The target was prefoldin subunit alpha from Picrophilus torridus.

Target sequence: MAGNNISGEELIEQANYMKSLIDSLNSRIASLSATLSEANQTLSFLKDNESDNSKQLRIMIGSGIYADATIKKDKFIVPVGSGVFIEEERERTIKRLSENLKDLNDSINRLNQQKKELENNYNMLLMQIQELDNNVRQS

Starting binder, a nanobody numbered sequentially along its chain: EVQLVESGGGLVQAGGSLGLSCSASGLTLIPLFMGWYRQAPGKQREFVARISLIMSPKYADTVKGRFTISRDNAKNTVYLQMNSLKPEDTAVYYCSSINVPLTEYWGQGTLVTVSS

Structure prediction before any mutation:
């Protein structure tokens, strides 16, 4: 076998690298999941079927002082990238956010699949390292 | 089905340069090692170079300083830049991949001929 001169140290280095990739994927998934949770809360607010004439909120105006406020749910100021904001009708904002949610979910699913495959390979590599260590001890 | 496909072989004059590449397909994750072996007519296959997942290269003494191995993990592709070629570098060059579990896969080979 042409690969017989691969050392256990080389395999351990690669296992450590795989672990760091898994940790990076976990961080990315956590970040996207937090964004998804935030977007879902916003979407629930936008879709609230309460009368559009009665959405009352208490807003802090500073120093722990609150005021009653009414949110007008007709148009919203939304980011569209590159630091640009536009004014959008409520229904278009709902549609835009729903499409973004779908994209976020798709990304999270792809990252979870990549993580699962990498974890499987990492665990198999750890078993191979353990097998090499056992063979050395028995010789 | 894992497949390794070499390209870039050909005829070159002594002192010249040639770049080889090898693409791996059918893998579910990137290989632990990718590398190159060569076999001249009537001789045993010999190690040329390998590169780990973390970009740590190893070379045969006969090619150190003249050959450079690299890999692109996103493309599952390994490259061999061969400079200052000598007639004794003439061989069929085989790509190899070592995966988890430790299993070695081989390409079909690409011929490199160095004329004097």
């Amino acid at each position: 076998m042409a690969g017989n001169n691969i050392s256990g140290e080389e395999l351990i280095e690669q296992a450590n690298y795989m672990k760091s990739l898994i940790d990076s994927l976990n961080s990315r998934i956590a970040s996207l999941s937090a964004t998804l949770s935030e977007a879902n809360q916003t979407l629930s607010f936008l879709k609230d079927n309460e009368s559009d004439n009665s959405k009352q909120l208490r807003i802090m105006i500073g120093s722990g002082i609150y005021a009653d406020a009414t949110i007008k749910k007709d148009k919203f100021i939304v980011p569209v990238g590159s630091g640009v904001f536009i004014e959008e009708e409520r229904e278009r904002t709902i549609k835009r956010l729903s499409e973004n949610l779908k994209d976020l979910n798709d990304s999270i699913n792809r990252l979870n699949q990549q993580k699962k495959e990498l974890e499987n390979n990492y665990n198999m590599l750890l078993m191979q390292i353990q097998e090499l260590d056992n063979n050395v001890r028995q010789s | 089905e894992v497949q390794l496909v070499e390209s870039g072989g050909g005829l070159v004059q002594a002192g010249g340069s040639l770049g080889l590449s090898c693409s791996a397909s059918g893998l579910t994750l990137i290989p632990l090692f990718m590398g190159w072996y060569r076999q001249a007519p009537g001789k045993q296959r010999e190690f040329v170079a390998r590169i780990s997942l973390i970009m740590s290269p190893k070379y045969a003494d006969t090619v150190k300083g003249r050959f450079t191995i690299s890999r692109d993990n996103a493309k599952n592709t390994v490259y061999l830049q061969m400079n200052s070629l000598k007639p004794e570098d003439t061989a069929v060059y085989y790509c190899s991949s070592i995966n988890v579990p430790l299993t070695e896969y081989w390409g079909q080979g690409t011929l490199v001929t160095v004329s004097s």

Every structure and binding outcome here was computed, not measured.

The first mutant carried F33→L in the binder's CDR1. The starting design, which served as the template, could not be placed reliably on the target, so F33 had no known partners. The swap was predicted to be deleterious. Trading the aromatic ring for a smaller aliphatic side chain left the placement uncertain, with no contacts to explain the result.

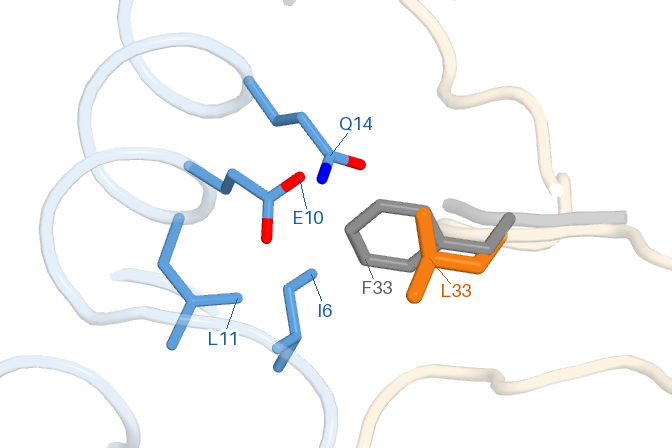
Binder swap F33→L, with the old side chain in gray, the new one in orange and target I6, E10, L11 and Q14 in blue. These views use one predicted model apiece and draw its polar contacts as dashes; the text follows the consensus of the predictions, so the two can differ.

R50→K + L102→Y changed CDR2 and CDR3 together, at positions whose partners were also unknown. Predicted affinity was lower than the template's. The mutant kept a positive charge in one loop and added a ring to the other, but it found no dependable pose, and the two effects could not be separated.

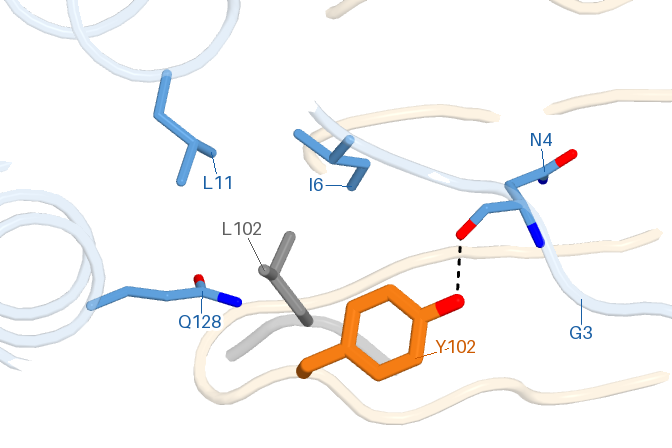
Binder swap L102→Y with target G3, N4, I6, L11 and Q128.

F33→L + R50→L put leucine in both CDR1 and CDR2, again with no established contacts for the old residues. The modelled interaction got weaker, and the binding mode stayed unresolved. F33→L had already been unfavorable alone, so losing the arginine's charge was not necessarily the cause.

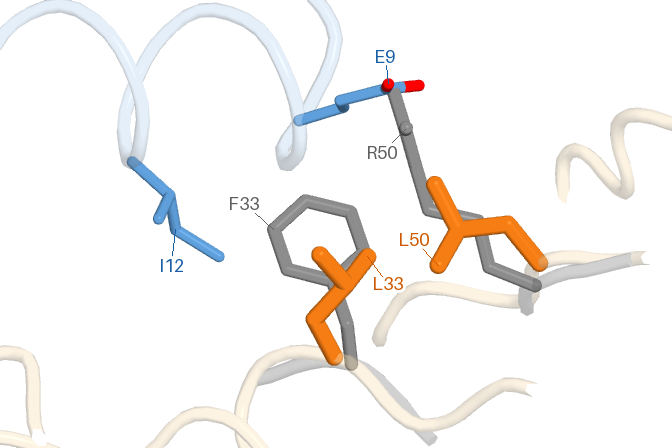
F33→L + R50→L near target E9 and I12, with the old binder laid onto the new pose.

L29→P + S52→K replaced a CDR1 leucine and a CDR2 serine, neither of which had a defined place on the target. The pair was predicted to be deleterious. Proline restricts the backbone and lysine adds length and charge, but the model was too uncertain to show whether either mattered.

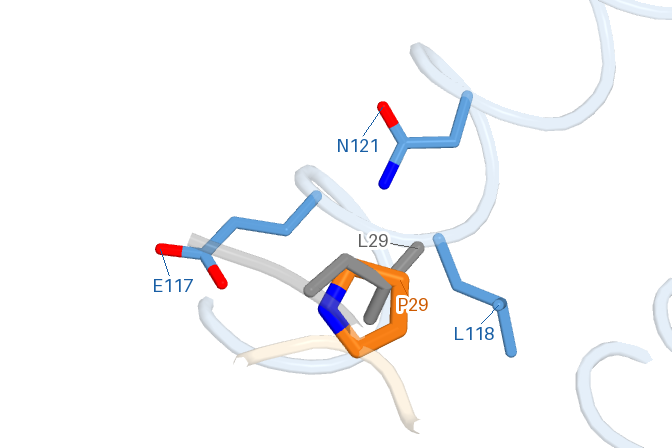
Binder swap L29→P with target E117, L118 and N121.

L32→Y + S52→T enlarged one side chain in CDR1 and another in CDR2, both of unknown role in the template. Predicted affinity fell. No trustworthy contacts emerged for the tyrosine or the threonine, leaving the reason open.

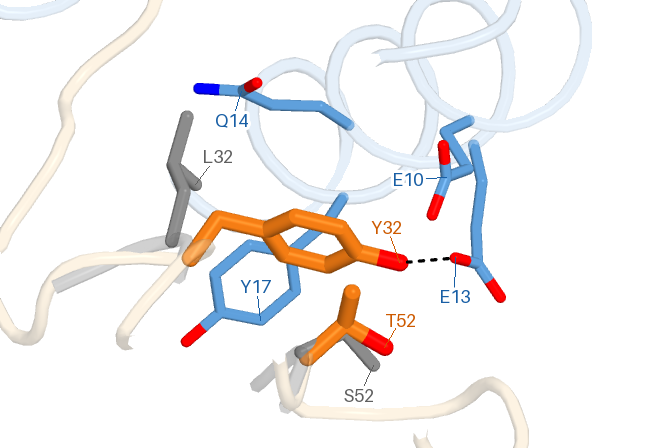
L32→Y + S52→T near target E10, E13, Q14 and Y17, with the old binder superimposed on the new pose.

L102→I moved the branch point of a CDR3 side chain whose partners were still undefined. This swap was predicted to be deleterious. Size and hydrophobicity were conserved, and the ambiguous pose offered no explanation.

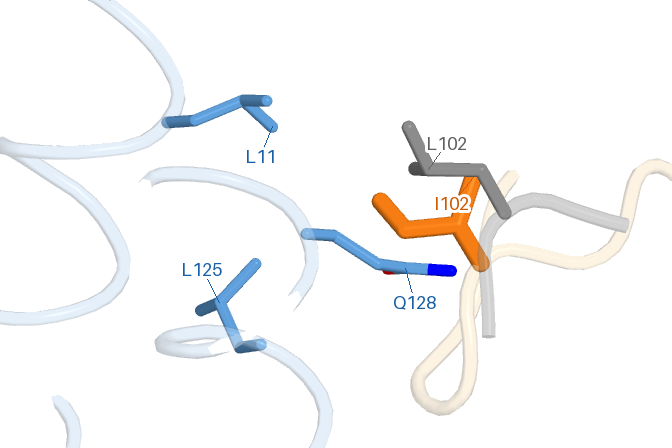
Binder swap L102→I with target L11, L125 and Q128.

L29→K + F33→G replaced two hydrophobic CDR1 residues that had no assignable contacts. The modelled interaction weakened, and the starting design remained the template. Losing nonpolar surface or loosening the loop could have contributed, though there was no reliable structure to support either idea.

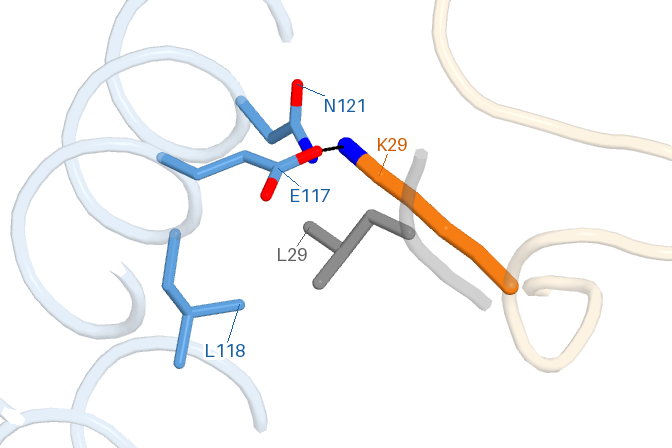
Binder swap L29→K with target E117, L118 and N121.

S52→F + I54→L altered two nearby CDR2 residues, whose position against the target was unresolved. Predicted affinity was lower. The added ring and rearranged aliphatic side chain did not settle the binder into place, and neither could be singled out.

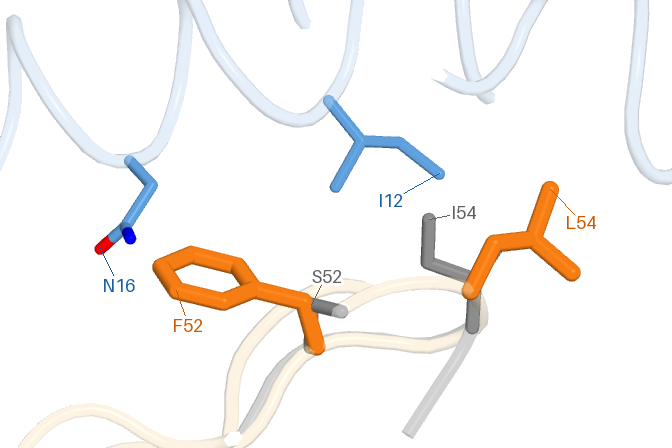
S52→F + I54→L near target I12 and N16, with the old binder laid onto the new pose.

I54→T exchanged a CDR2 isoleucine with no known partners for a smaller, polar residue. The swap was predicted to be beneficial, and this mutant became the template. A credible pose now appeared, in which binder T54 hydrogen-bonded to target E13 and Q14, made a backbone hydrogen bond with Q14 and rested against Y17. The hydroxyl probably suited this polar stretch of helix, where a hydrocarbon side chain had no hydrogen bonds to offer.

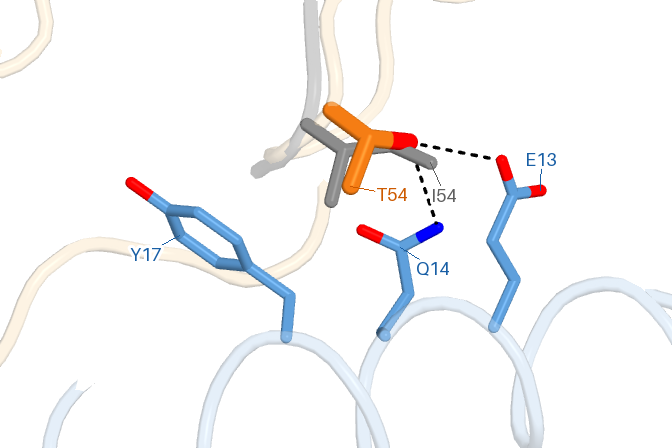
Binder swap I54→T with target E13, Q14 and Y17.

T54→Y + L102→S changed that threonine along with the CDR3 leucine, which lay against target L11 and Q128 and had a backbone hydrogen bond with Q128. Predicted affinity was far lower than the template's, and the pose was no longer dependable. Tyrosine may have been too bulky for the threonine's site, or serine too small and polar to cover target L11, or both.

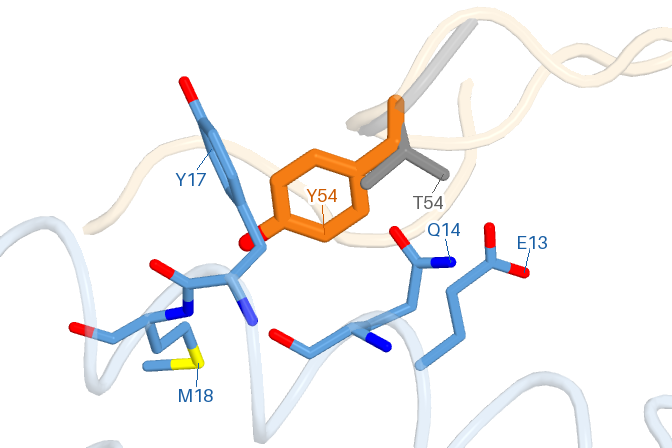
T54→Y near target E13, Q14, Y17 and M18, with the mutant laid onto the earlier design's pose.

S52→T + T54→I altered a binder serine that only grazed target Q14 and restored isoleucine in place of the threonine bonded to target E13 and Q14. The modelled interaction got weaker. The placement became uncertain again, consistent with a role for the hydroxyl at binder position 54, although S52→T may also have contributed.

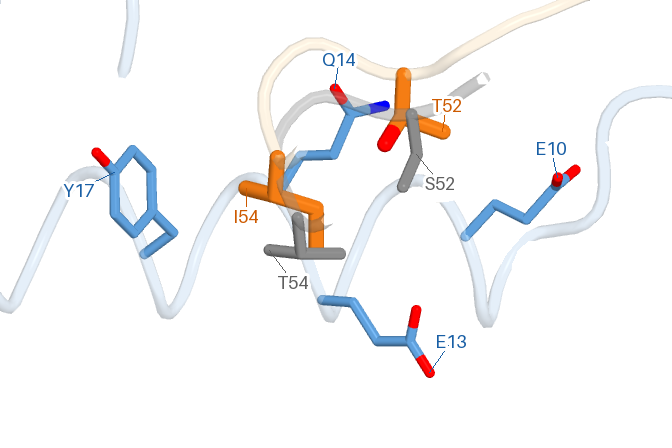
Binder swaps S52→T + T54→I with target E10, E13, Q14 and Y17.

F33→V shrank the CDR1 residue that sat against target I6 and Q14. It was predicted to be strongly deleterious, and no reliable pose survived. Valine was probably too short to replace a ring that reached both the target's N-terminal loop and the adjoining helix.

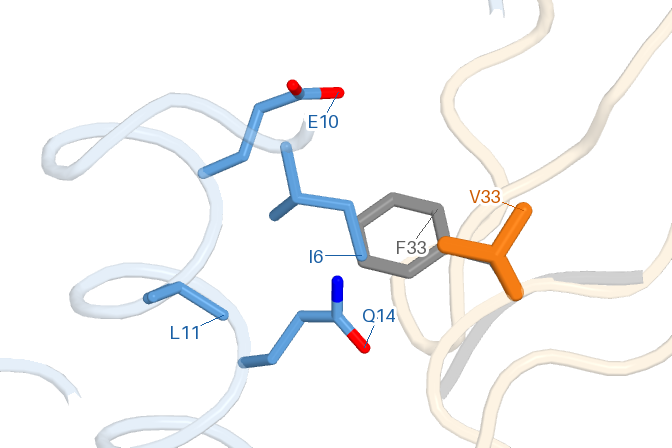
Binder swap F33→V with target I6, E10, L11 and Q14.

S52→H + S56→R enlarged two CDR2 serines that lightly brushed target Q14 and E13, respectively. Predicted affinity dropped sharply. Arginine might have been expected to pair with the glutamate, but the mutant could not be placed with confidence. One or both larger side chains may have crowded the loop against the helix.

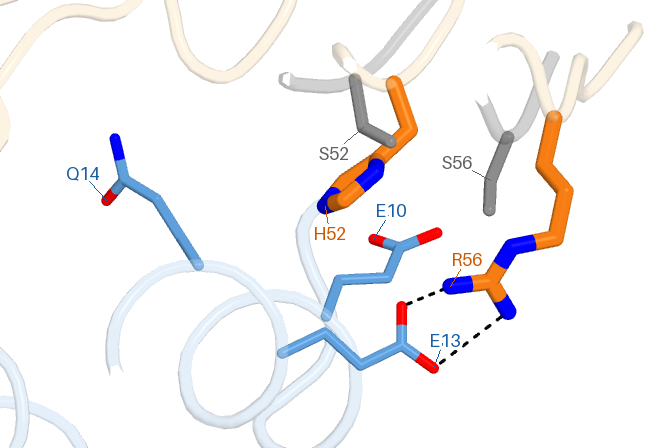
Binder swaps S52→H + S56→R with target E10, E13 and Q14.

R50→H replaced the CDR2 arginine that formed a salt bridge with target E10 and a hydrogen bond to the backbone of target N5. The swap was predicted to be deleterious, so the I54→T template stayed. The binding mode became unclear, plausibly because histidine, shorter and mostly uncharged, could not maintain those links.

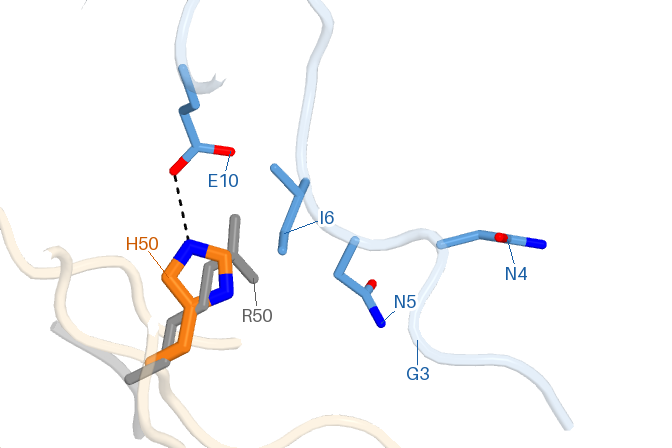
Binder swap R50→H with target G3, N4, N5, I6 and E10.

T54→S + E104→Q trimmed the threonine that engaged target E13, Q14 and Y17 and neutralized a CDR3 glutamate with no persistent target contact. The modelled interaction got stronger, and both swaps entered the template. Binder S54 kept the hydrogen bonds to target Q14 and the packing against Y17 but lost the bond to E13, which was evidently dispensable. Binder Q104 still had no regular partner, while nearby P101 gained contact with target Q128. A better fit for serine or less repulsion from the acidic target could have helped, but neither swap was tested alone.

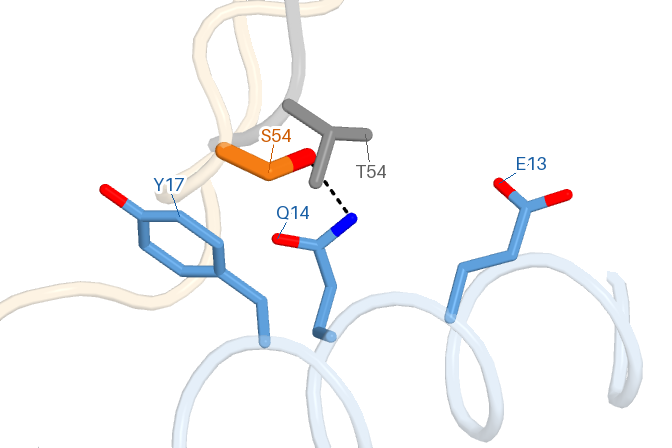
Binder swap T54→S with target E13, Q14 and Y17.

I30→T + I98→V changed a CDR1 residue that just reached target N121 and a CDR3 residue that leaned on target I6. The pair was predicted to be neutral and was not carried forward. Binder V98 still met target I6, as R50 now did too, while binder T30 had no lasting contact and P101 lost its packing with target Q128. These small gains and losses may have cancelled out.

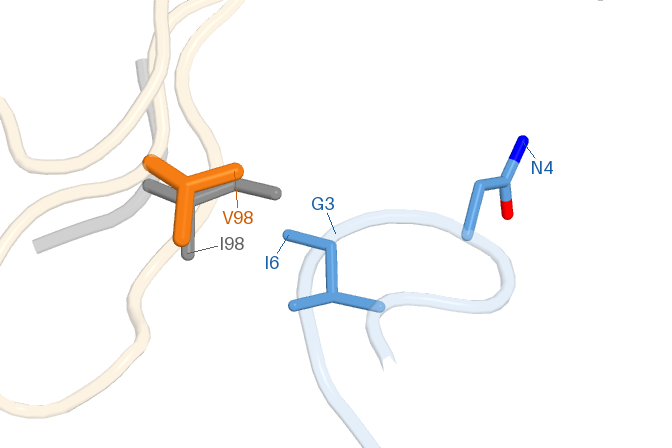
Binder swap I98→V with target G3, N4 and I6.

L32→N + L53→I replaced the CDR1 leucine that touched target L125 and the CDR2 leucine that covered target Y17 and M18 and made a backbone hydrogen bond with Q14. The modelled interaction became much weaker. Binder N32 only skimmed target Q14, M18, N121 and L125, and binder I53 kept its other contacts but lost target M18. New packing of binder F33 and K58 against target E10, and of binder R50 against target I6, did not compensate. Poorer coverage of the target's hydrophobic M18 and L125 was the likely cost, though each swap's share was unknown.

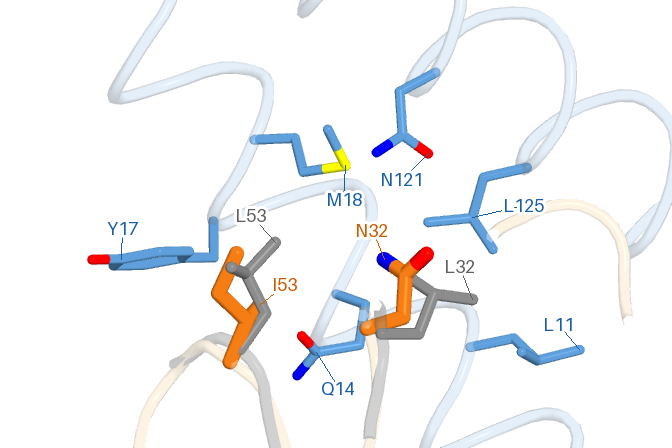
Binder swaps L32→N + L53→I with target L11, Q14, Y17, M18, N121 and L125.

L53→F + P101→L changed the same CDR2 leucine over target Y17 and M18, plus the CDR3 proline against target M124 and Q128. Predicted affinity was higher, and the mutant became the template. Binder F53 kept the leucine's contacts and also reached target L21, while binder L101 retained the proline's partners. In CDR1, I30 gained packing with target M18 and N121, L32 gained target Q14, and L29 lost target N121. The larger ring plausibly covered more of the helix's nonpolar face, but its effect could not be separated from that of replacing the proline.

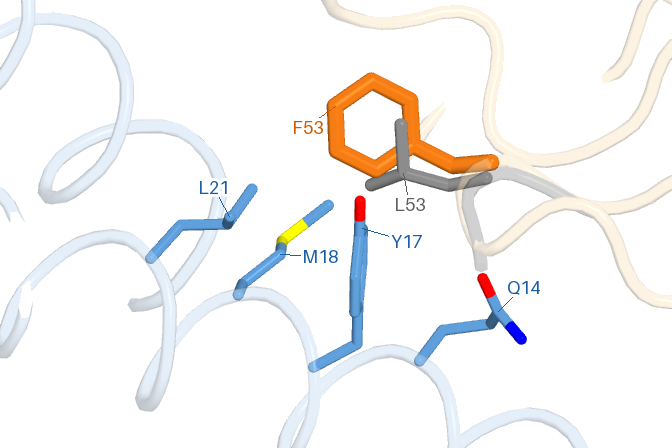
Binder swap L53→F with target Q14, Y17, M18 and L21.

The best design overall carried L53→F + I54→S + P101→L + E104→Q relative to the start. Its predicted affinity was far higher than the starting design's, and its interface was modelled with moderate confidence.

Final binder sequence: EVQLVESGGGLVQAGGSLGLSCSASGLTLIPLFMGWYRQAPGKQREFVARISFSMSPKYADTVKGRFTISRDNAKNTVYLQMNSLKPEDTAVYYCSSINVLLTQYWGQGTLVTVSS

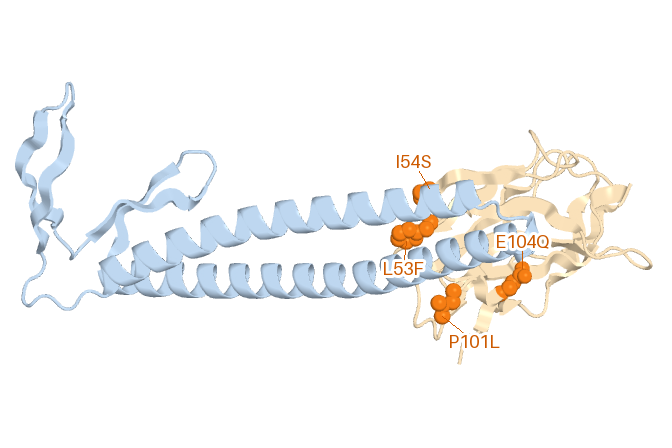
The whole final complex, with the target in pale blue, the binder in pale orange and the side chains that differ from the start as orange spheres.

The predictions favored a binder that combined hydrogen bonds to target Q14 with broad hydrophobic coverage nearby. In CDR2, that meant a small hydroxyl-bearing residue, serine or threonine, at position 54, a serine at 52 beside target Q14, and a large hydrophobic residue at 53, where phenylalanine spanned target Y17, M18 and L21. Arginine was preferred at binder position 50 for target E10 and the N5 backbone, and phenylalanine at 33 for target I6, which binder I98 also touched. Aliphatic binder residues L29, I30, L32, V100 and L101 together covered the target helix bearing N121, M124, L125 and Q128, while binder L102 met target L11.

The models argued against shrinking binder F33, replacing R50 with histidine or keeping isoleucine at 54. Less certainly, because the swaps came in pairs, they also disfavored bulky residues at binder positions 52, 54 and 56, isoleucine at 53, and small polar residues in place of the leucines at 32 and 102.